# Minibinder design review: demethylrebeccamycin-D-glucose O-methyltransferase

The target is bacterial demethylrebeccamycin-D-glucose O-methyltransferase.

Target sequence: MIPRELEPESMETAEDVEQYDAMDHSEVNNRFVADFLAAHGPCRGGEILDVGTGTALIPITLARADSYARVVGFDLAPAMIERAEQNVANAGLADRIRCIQADAKSVGAALDGIPFEAIVSNSIIHHIADPRPVLASMVDRISPGGTLMVRDLARPDTEAEVDALVERYAAGESPQARALFHASLRAALTLDEIQAIVAETGLPASCVQRTSDRHWTLIWRRPA

Starting binder: MASREELVEELFRKLIEAFESMDDPTAQGMASYGQKQLERGDLSAEQRENAVFIFFDAFEDIDDDSDGELRAEIYELYEELIGSDDD

Structure prediction before any mutation:
């Protein structure tokens, strides 16, 4: 079992955003949206929060897939939000998607305490040293009948497994992108670690499952 | 010759049938989602079409090789759909 190594701060410059947005995320984003819709059902027109929205690709994919989806995207990085607003406008979706610079820890205060129809988050938990407060805030803000879905990388057991995943999923990427993916795998929680954390928020640990050779996913439906 | 709306509805129904047959939690959820979307009377043809493309993408990602006849029908409908308007 390799130890968790938190990432240095990165992905906050215009260069990082440009490199990130140039990569093809469509397969991952389409699968995330499909998994969300499978768990949640048809969107009902309430607000859906995307925590760590980056350049808004998941909000755009979701809004295209379900015309009742209305999304607020949060990201801490101003450069991400600037690109996200451009992407949303270019997609013609500014009426249903808005992007706000905000810290993930602000979920509890967001939108004056209005509960969300759903909260989704992809690939941000590995940036957070202690995700307990963020997850607790997300759980608290789900409306009755709403859905929480959080996905991130799972830390492999060995260096060899880390190297194998980088070769499998980042072989064609720049050395910088490969290094970032490698670092993200080392910064991730294991399935056991996130299950324990989720149990501390009062949810069943079984809400978190391994969903690929490199991801875990938390899915929880608040009772109606 | 089937209309575009008829192709979309038939493809939806075949995808729902395929997902119902799979031993996969996402597949079961997609089947439920699809049934609810077919029952919504307030969706336009375009809105329903957008949903069916996400369905098809999920089908390709989740499906194994367990039902060859149904799979062939799904691909025939999909190819007819994309060939009818947006080649």

All structures and effects described here are model predictions, and none has been checked by experiment.

## Binder helix 2 and the target's A34–P42 stretch

The first design makes the edit M30F, and predicted affinity falls sharply relative to the starting binder, which remains the current lead. M30, on helix 2, rests against target A34 and A38. With phenylalanine, the model cannot place the binder reliably. These alanines form a shallow helical surface that probably suits an aliphatic chain better than a rigid ring.

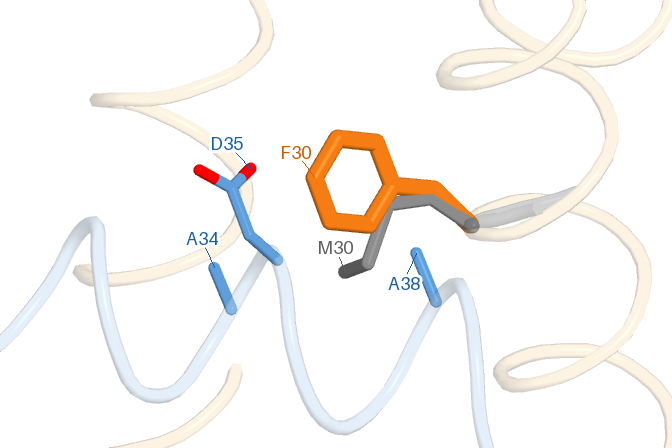
M30F beside target A34, D35 and A38, with the old side chain gray, the new one orange and target residues blue. These views use one predicted model apiece and draw its polar contacts as dashes; the discussion ignores those that don't recur across predictions.

T26G/A58S is predicted to impair binding. Binder T26 lies against target D35 and hydrogen-bonds to it, whereas glycine only grazes target A38. On helix 3, residue 58 brushes target A34 as either alanine or serine. Losing the side chain at 26 is the likelier cause, though the edits are not separated.

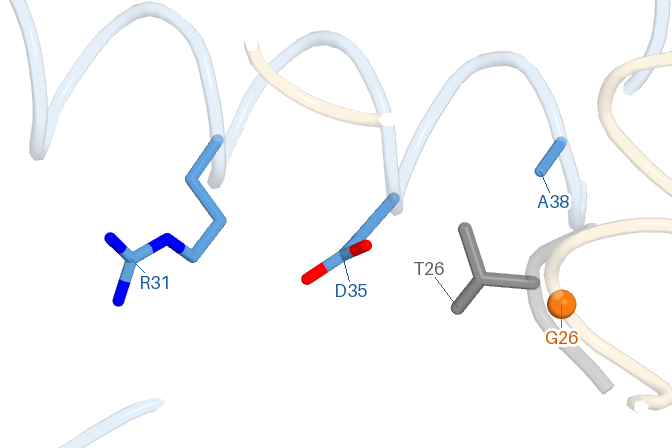
T26G with target R31, D35 and A38.

With Y33F, predicted binding is much weaker. Binder Y33 lies across target L37, G41 and P42, where a helix gives way to a loop, and hydrogen-bonds to target D66. Phenylalanine lacks only the hydroxyl, yet no dependable binding mode remains, suggesting that this bond anchors the ring.

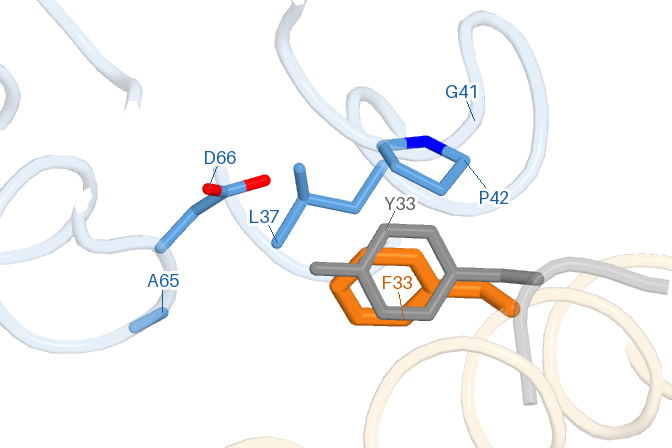
Y33F among target L37, G41, P42 and D66.

Y33L also makes predicted affinity fall steeply, and the binder's placement becomes uncertain. Leucine is hydrophobic, but offers neither tyrosine's flat face for target G41 and P42 nor a donor for target D66.

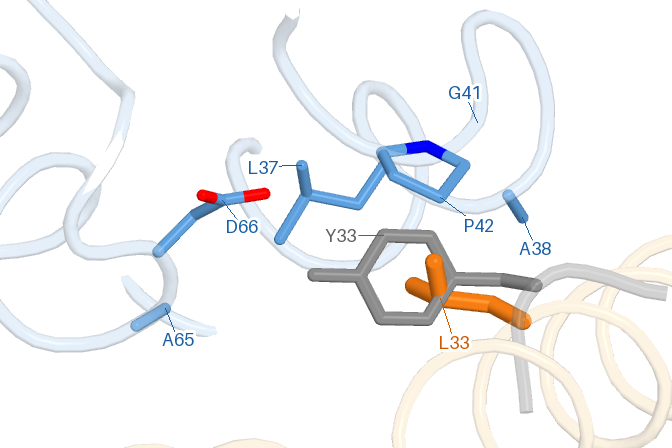
Y33L with target L37, G41, P42 and D66.

For Y33L/A58G, the modelled interface deteriorates badly, again without a settled arrangement. Glycine removes the methyl group that brushed target A34 and may loosen helix 3, but Y33L already produces a large loss alone.

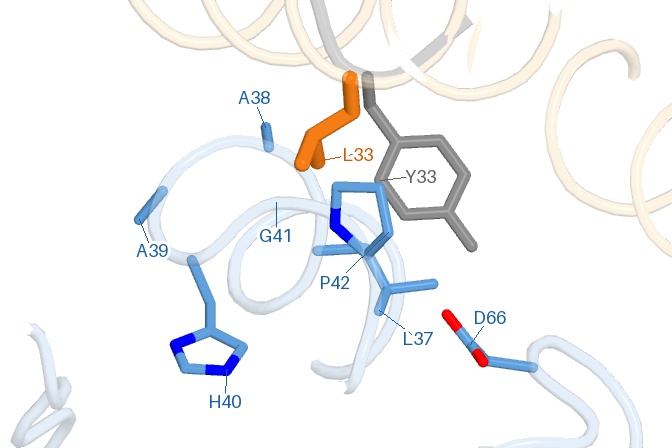
Y33L near target L37, P42 and D66, with the variant laid onto the earlier design's pose.

G29S, on helix 2, greatly decreases predicted affinity. Glycine only skims target A38, while serine presses against it. Binder R40 gains a salt bridge to target D66 and binder D61 is no longer close to the like-charged target E27, but binder T26 loses its hydrogen bond to target D35. Even a small side chain may prevent the helices from seating closely.

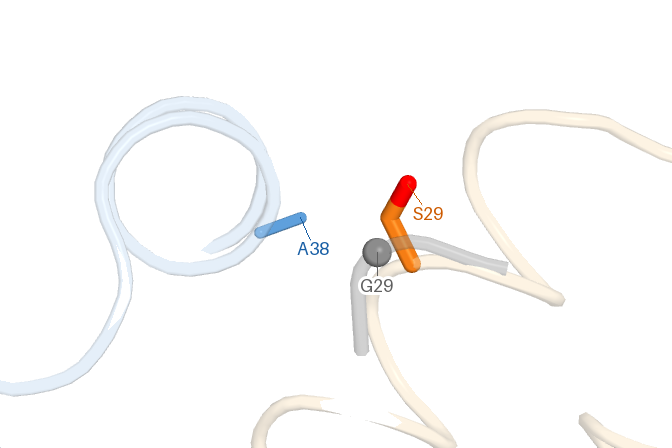
G29S opposite target A38.

## The target's R64–Y68 segment and the surface around A38

N50H, on helix 3, weakens predicted binding. Asparagine has only a glancing contact with target R64; histidine hydrogen-bonds to target D66 and leans on target Y68. The binder docks differently, however, so these contacts are not simple additions to the existing interface.

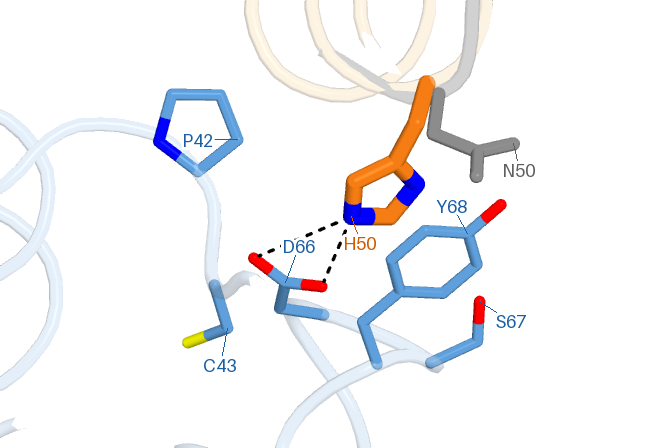
N50H with target D66, S67 and Y68, the old binder laid onto the new pose.

G29E/D42V is predicted to impair binding severely, and no reliable complex emerges. Glutamate puts bulk and charge beside target A38, while valine cannot keep the hydrogen bond from binder loop residue D42 to target Y68. Either could contribute, although G29S makes crowding at 29 plausible.

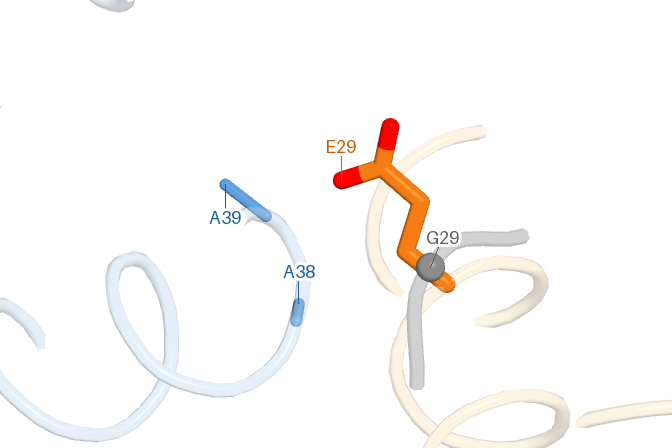
G29E beside target A38 and A39.

With T26I, predicted affinity rises, and this design becomes the current lead. Isoleucine gives up threonine's hydrogen bond to target D35 and makes only light contact with target D35 and A38, while binder R40 gains a salt bridge to target D66. The local contacts do not readily explain the gain. Isoleucine's greater helix propensity or nonpolar surface may help.

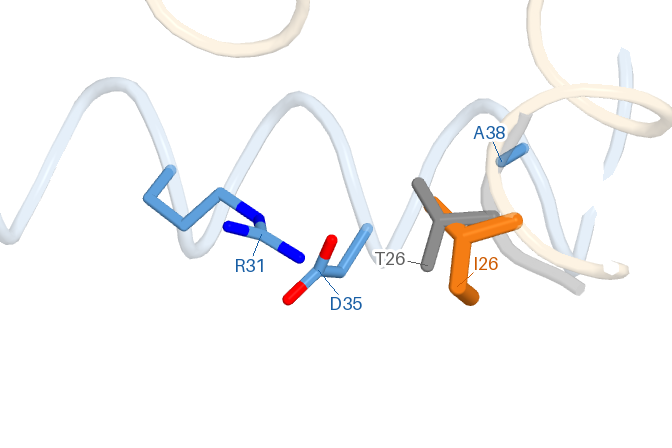
T26I alongside target R31, D35 and A38.

## The target's P42 loop and the helix before it

Adding Y33H to the current lead sharply lowers predicted affinity. Tyrosine's contacts with target L37, G41, P42 and D66 give way to an ill-defined complex. Histidine is aromatic and can donate a hydrogen bond, but is probably too short to reach target D66 from the same position.

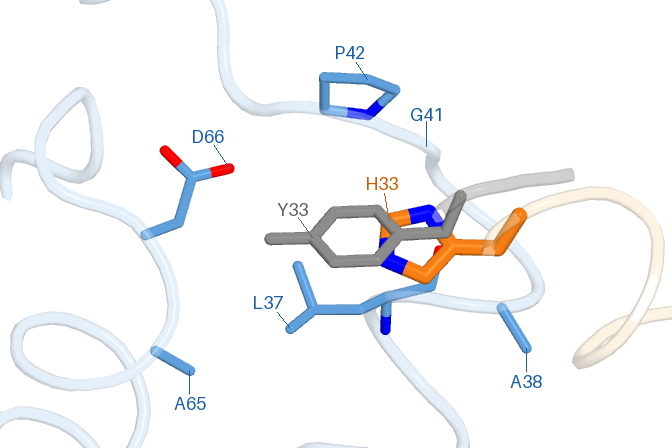
Y33H among target L37, G41, P42 and D66.

Predicted binding is weaker with Y33W/K36V. Tryptophan keeps tyrosine's packing partners and the hydrogen bond to target D66, and adds packing against target A65 and D66. Valine, like lysine, contacts target P42, but binder Q47 stops resting on target S67. The loss is milder than with the earlier replacements of Y33, consistent with a need for a long aromatic donor. It cannot be assigned to either edit alone.

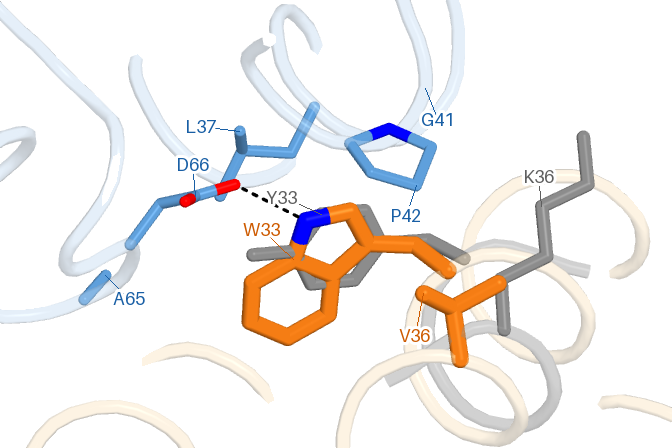
Y33W/K36V with target L37, P42, A65 and D66.

G29K/I62Y brings a large decrease in predicted affinity, and the model finds no convincing placement. Lysine puts a long chain where glycine approached target A38, and tyrosine replaces a loop isoleucine that lay against target R31. Crowding at 29 could suffice, leaving the effect of I62Y unknown.

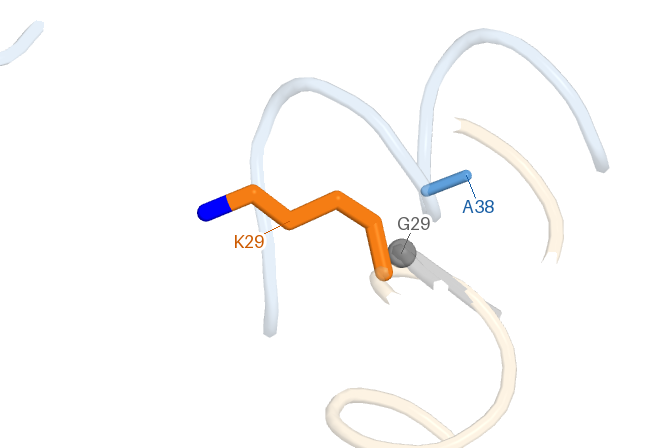
G29K near target A38, with the variant laid onto the earlier design's pose.

D63E leaves predicted affinity about the same and is not kept. Neither acid at this binder loop position holds a lasting contact with the target. Binder D61 is no longer close to target E27, but separating these like charges brings no evident benefit.

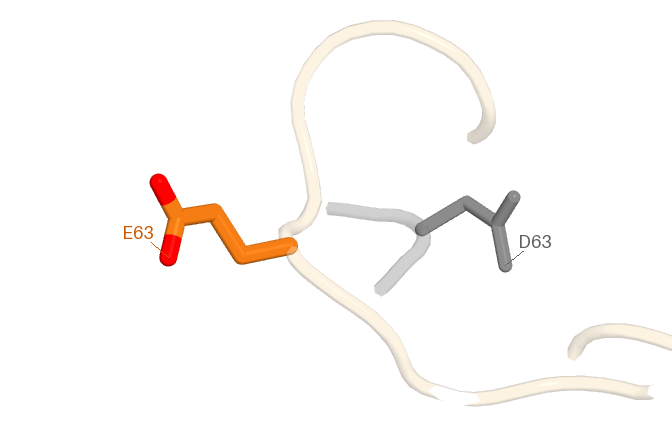
D63E with the old binder laid onto the new pose and no target residue close enough to draw.

G29S, now on the T26I background, again makes predicted binding far weaker. Serine presses on target A38, which glycine only skimmed. Hydrogen bonds from binder R40 to the target C43 backbone and from binder D42 to target Y68 disappear. Binder Q37 and D42 now bond to the target A65 backbone and S67, respectively, and binder D61 lies against target R31. These shifts differ from the earlier ones, pointing to bulk at 29 as the shared problem.

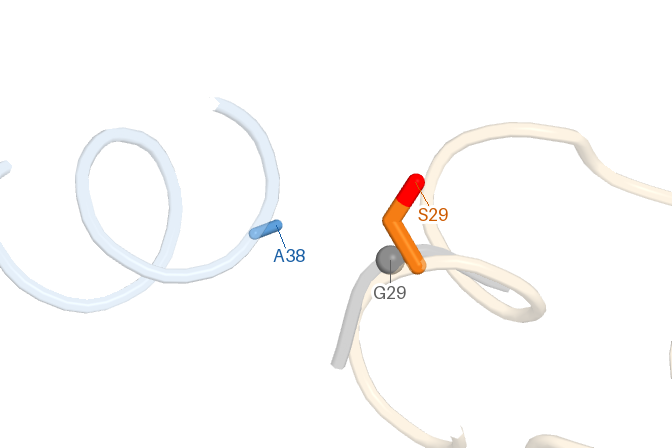
G29S next to target A38.

M30L increases predicted affinity, making T26I/M30L the current lead. Leucine covers target A34 and A38 as methionine did, and binder I26 now settles against target D35 and A38. A compact aliphatic chain, less flexible than methionine and smaller than phenylalanine, seems to seat this part of helix 2 better.

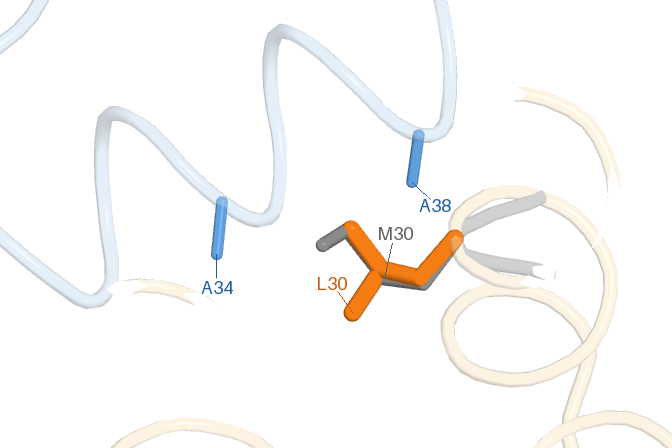
M30L against target A34 and A38.

## The target's loops and binder helix 4

With Y33I/D42W, the modelled interface deteriorates greatly. The hydrogen bonds to target D66 and Y68 from these positions are lost, and the binder moves to another surface: I33 meets target Q209 and T211, and W42 lies along target R210 to D213. Given the other results at 33, this probably reflects loss of the original anchor, although D42W may contribute.

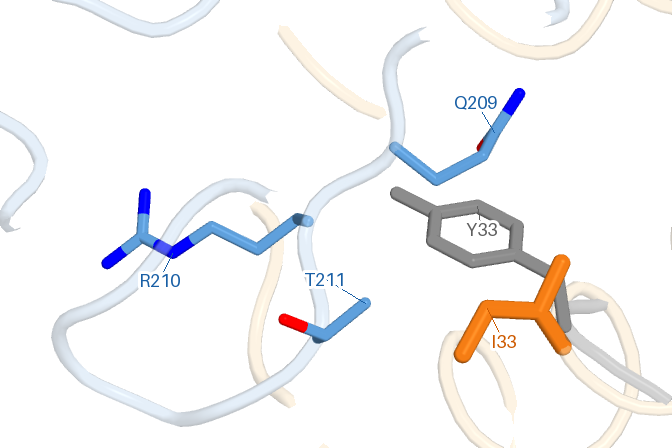
Y33I with target Q209, R210 and T211, the old binder laid onto the new pose.

Predicted binding is essentially unchanged by S84L, which is not carried forward. This helix 4 position makes no persistent target contact as serine or leucine, so the added hydrophobic surface apparently finds no partner there.

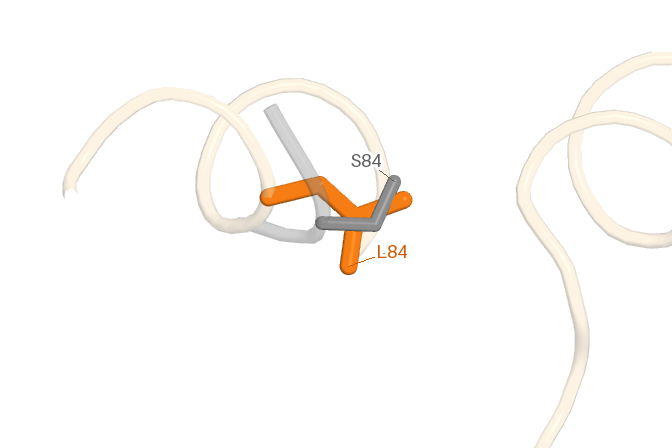
S84L, with no target residue near enough to be shown.

Q47V/Y75I is predicted to improve binding and becomes the current lead. On helix 3, glutamine rested on target S67, whereas valine lightly brushes target R64 through S67. Residue 75, on helix 4, has no sustained target contact before or after. The contacts do not explain the gain, which could come from either edit, perhaps through the binder's own packing.

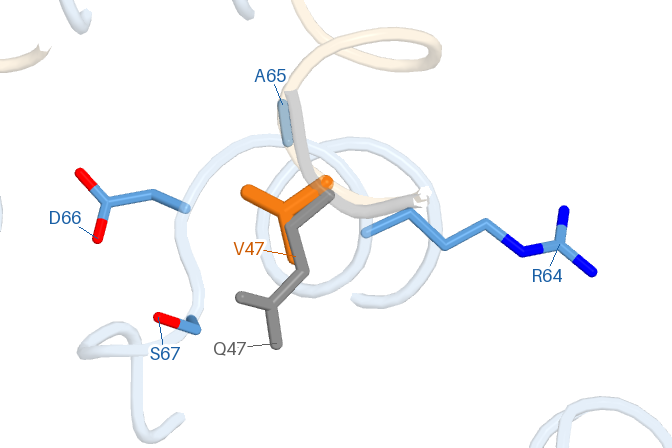
Q47V beside target R64, A65, D66 and S67.

## The whole interface

The best design overall is T26I/M30L/Q47V/Y75I, with much stronger predicted binding than the starting binder and a confidently modelled interface.

Final sequence: MASREELVEELFRKLIEAFESMDDPIAQGLASYGQKQLERGDLSAEVRENAVFIFFDAFEDIDDDSDGELRAEIIELYEELIGSDDD

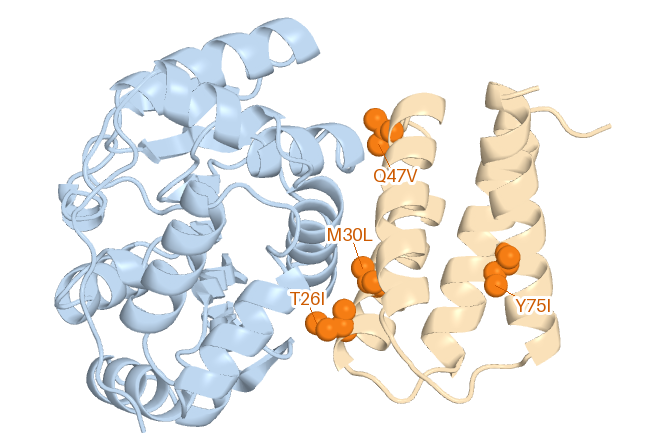
The final complex, with the target pale blue, the binder pale orange and side chains that differ from the start as orange spheres.

The predictions favor a binder whose helix 2 fits closely against the target from A34 to P42. Binder position 33 prefers tyrosine, whose ring covers target L37, G41 and P42 while its hydroxyl reaches target D66. Position 29 is best left as glycine, apparently to leave room for target A38. Aliphatic side chains are favored nearby: leucine at 30 over target A34 and A38, and isoleucine at 26 over target D35 and A38.

Mostly polar contacts surround this core. In the final model, binder R40 and D42 hydrogen-bond to target Y68, binder N50 to the target R64 backbone, and binder D57 to target N30, while binder D61 forms a salt bridge with target R31. Binder K36 rests on target P42, and binder I54 on target N30 and A34. Of these, only N50 is edited alone, so their individual importance is less certain. Binder V47 and I75 are supported only as a pair.

The predictions argue against any side chain at binder position 29, phenylalanine at 30, histidine at 50, and any residue at 33 that cannot both cover the target loop and reach target D66. New contacts alone are a poor guide, since both designs that dock differently gain some and still lose predicted affinity.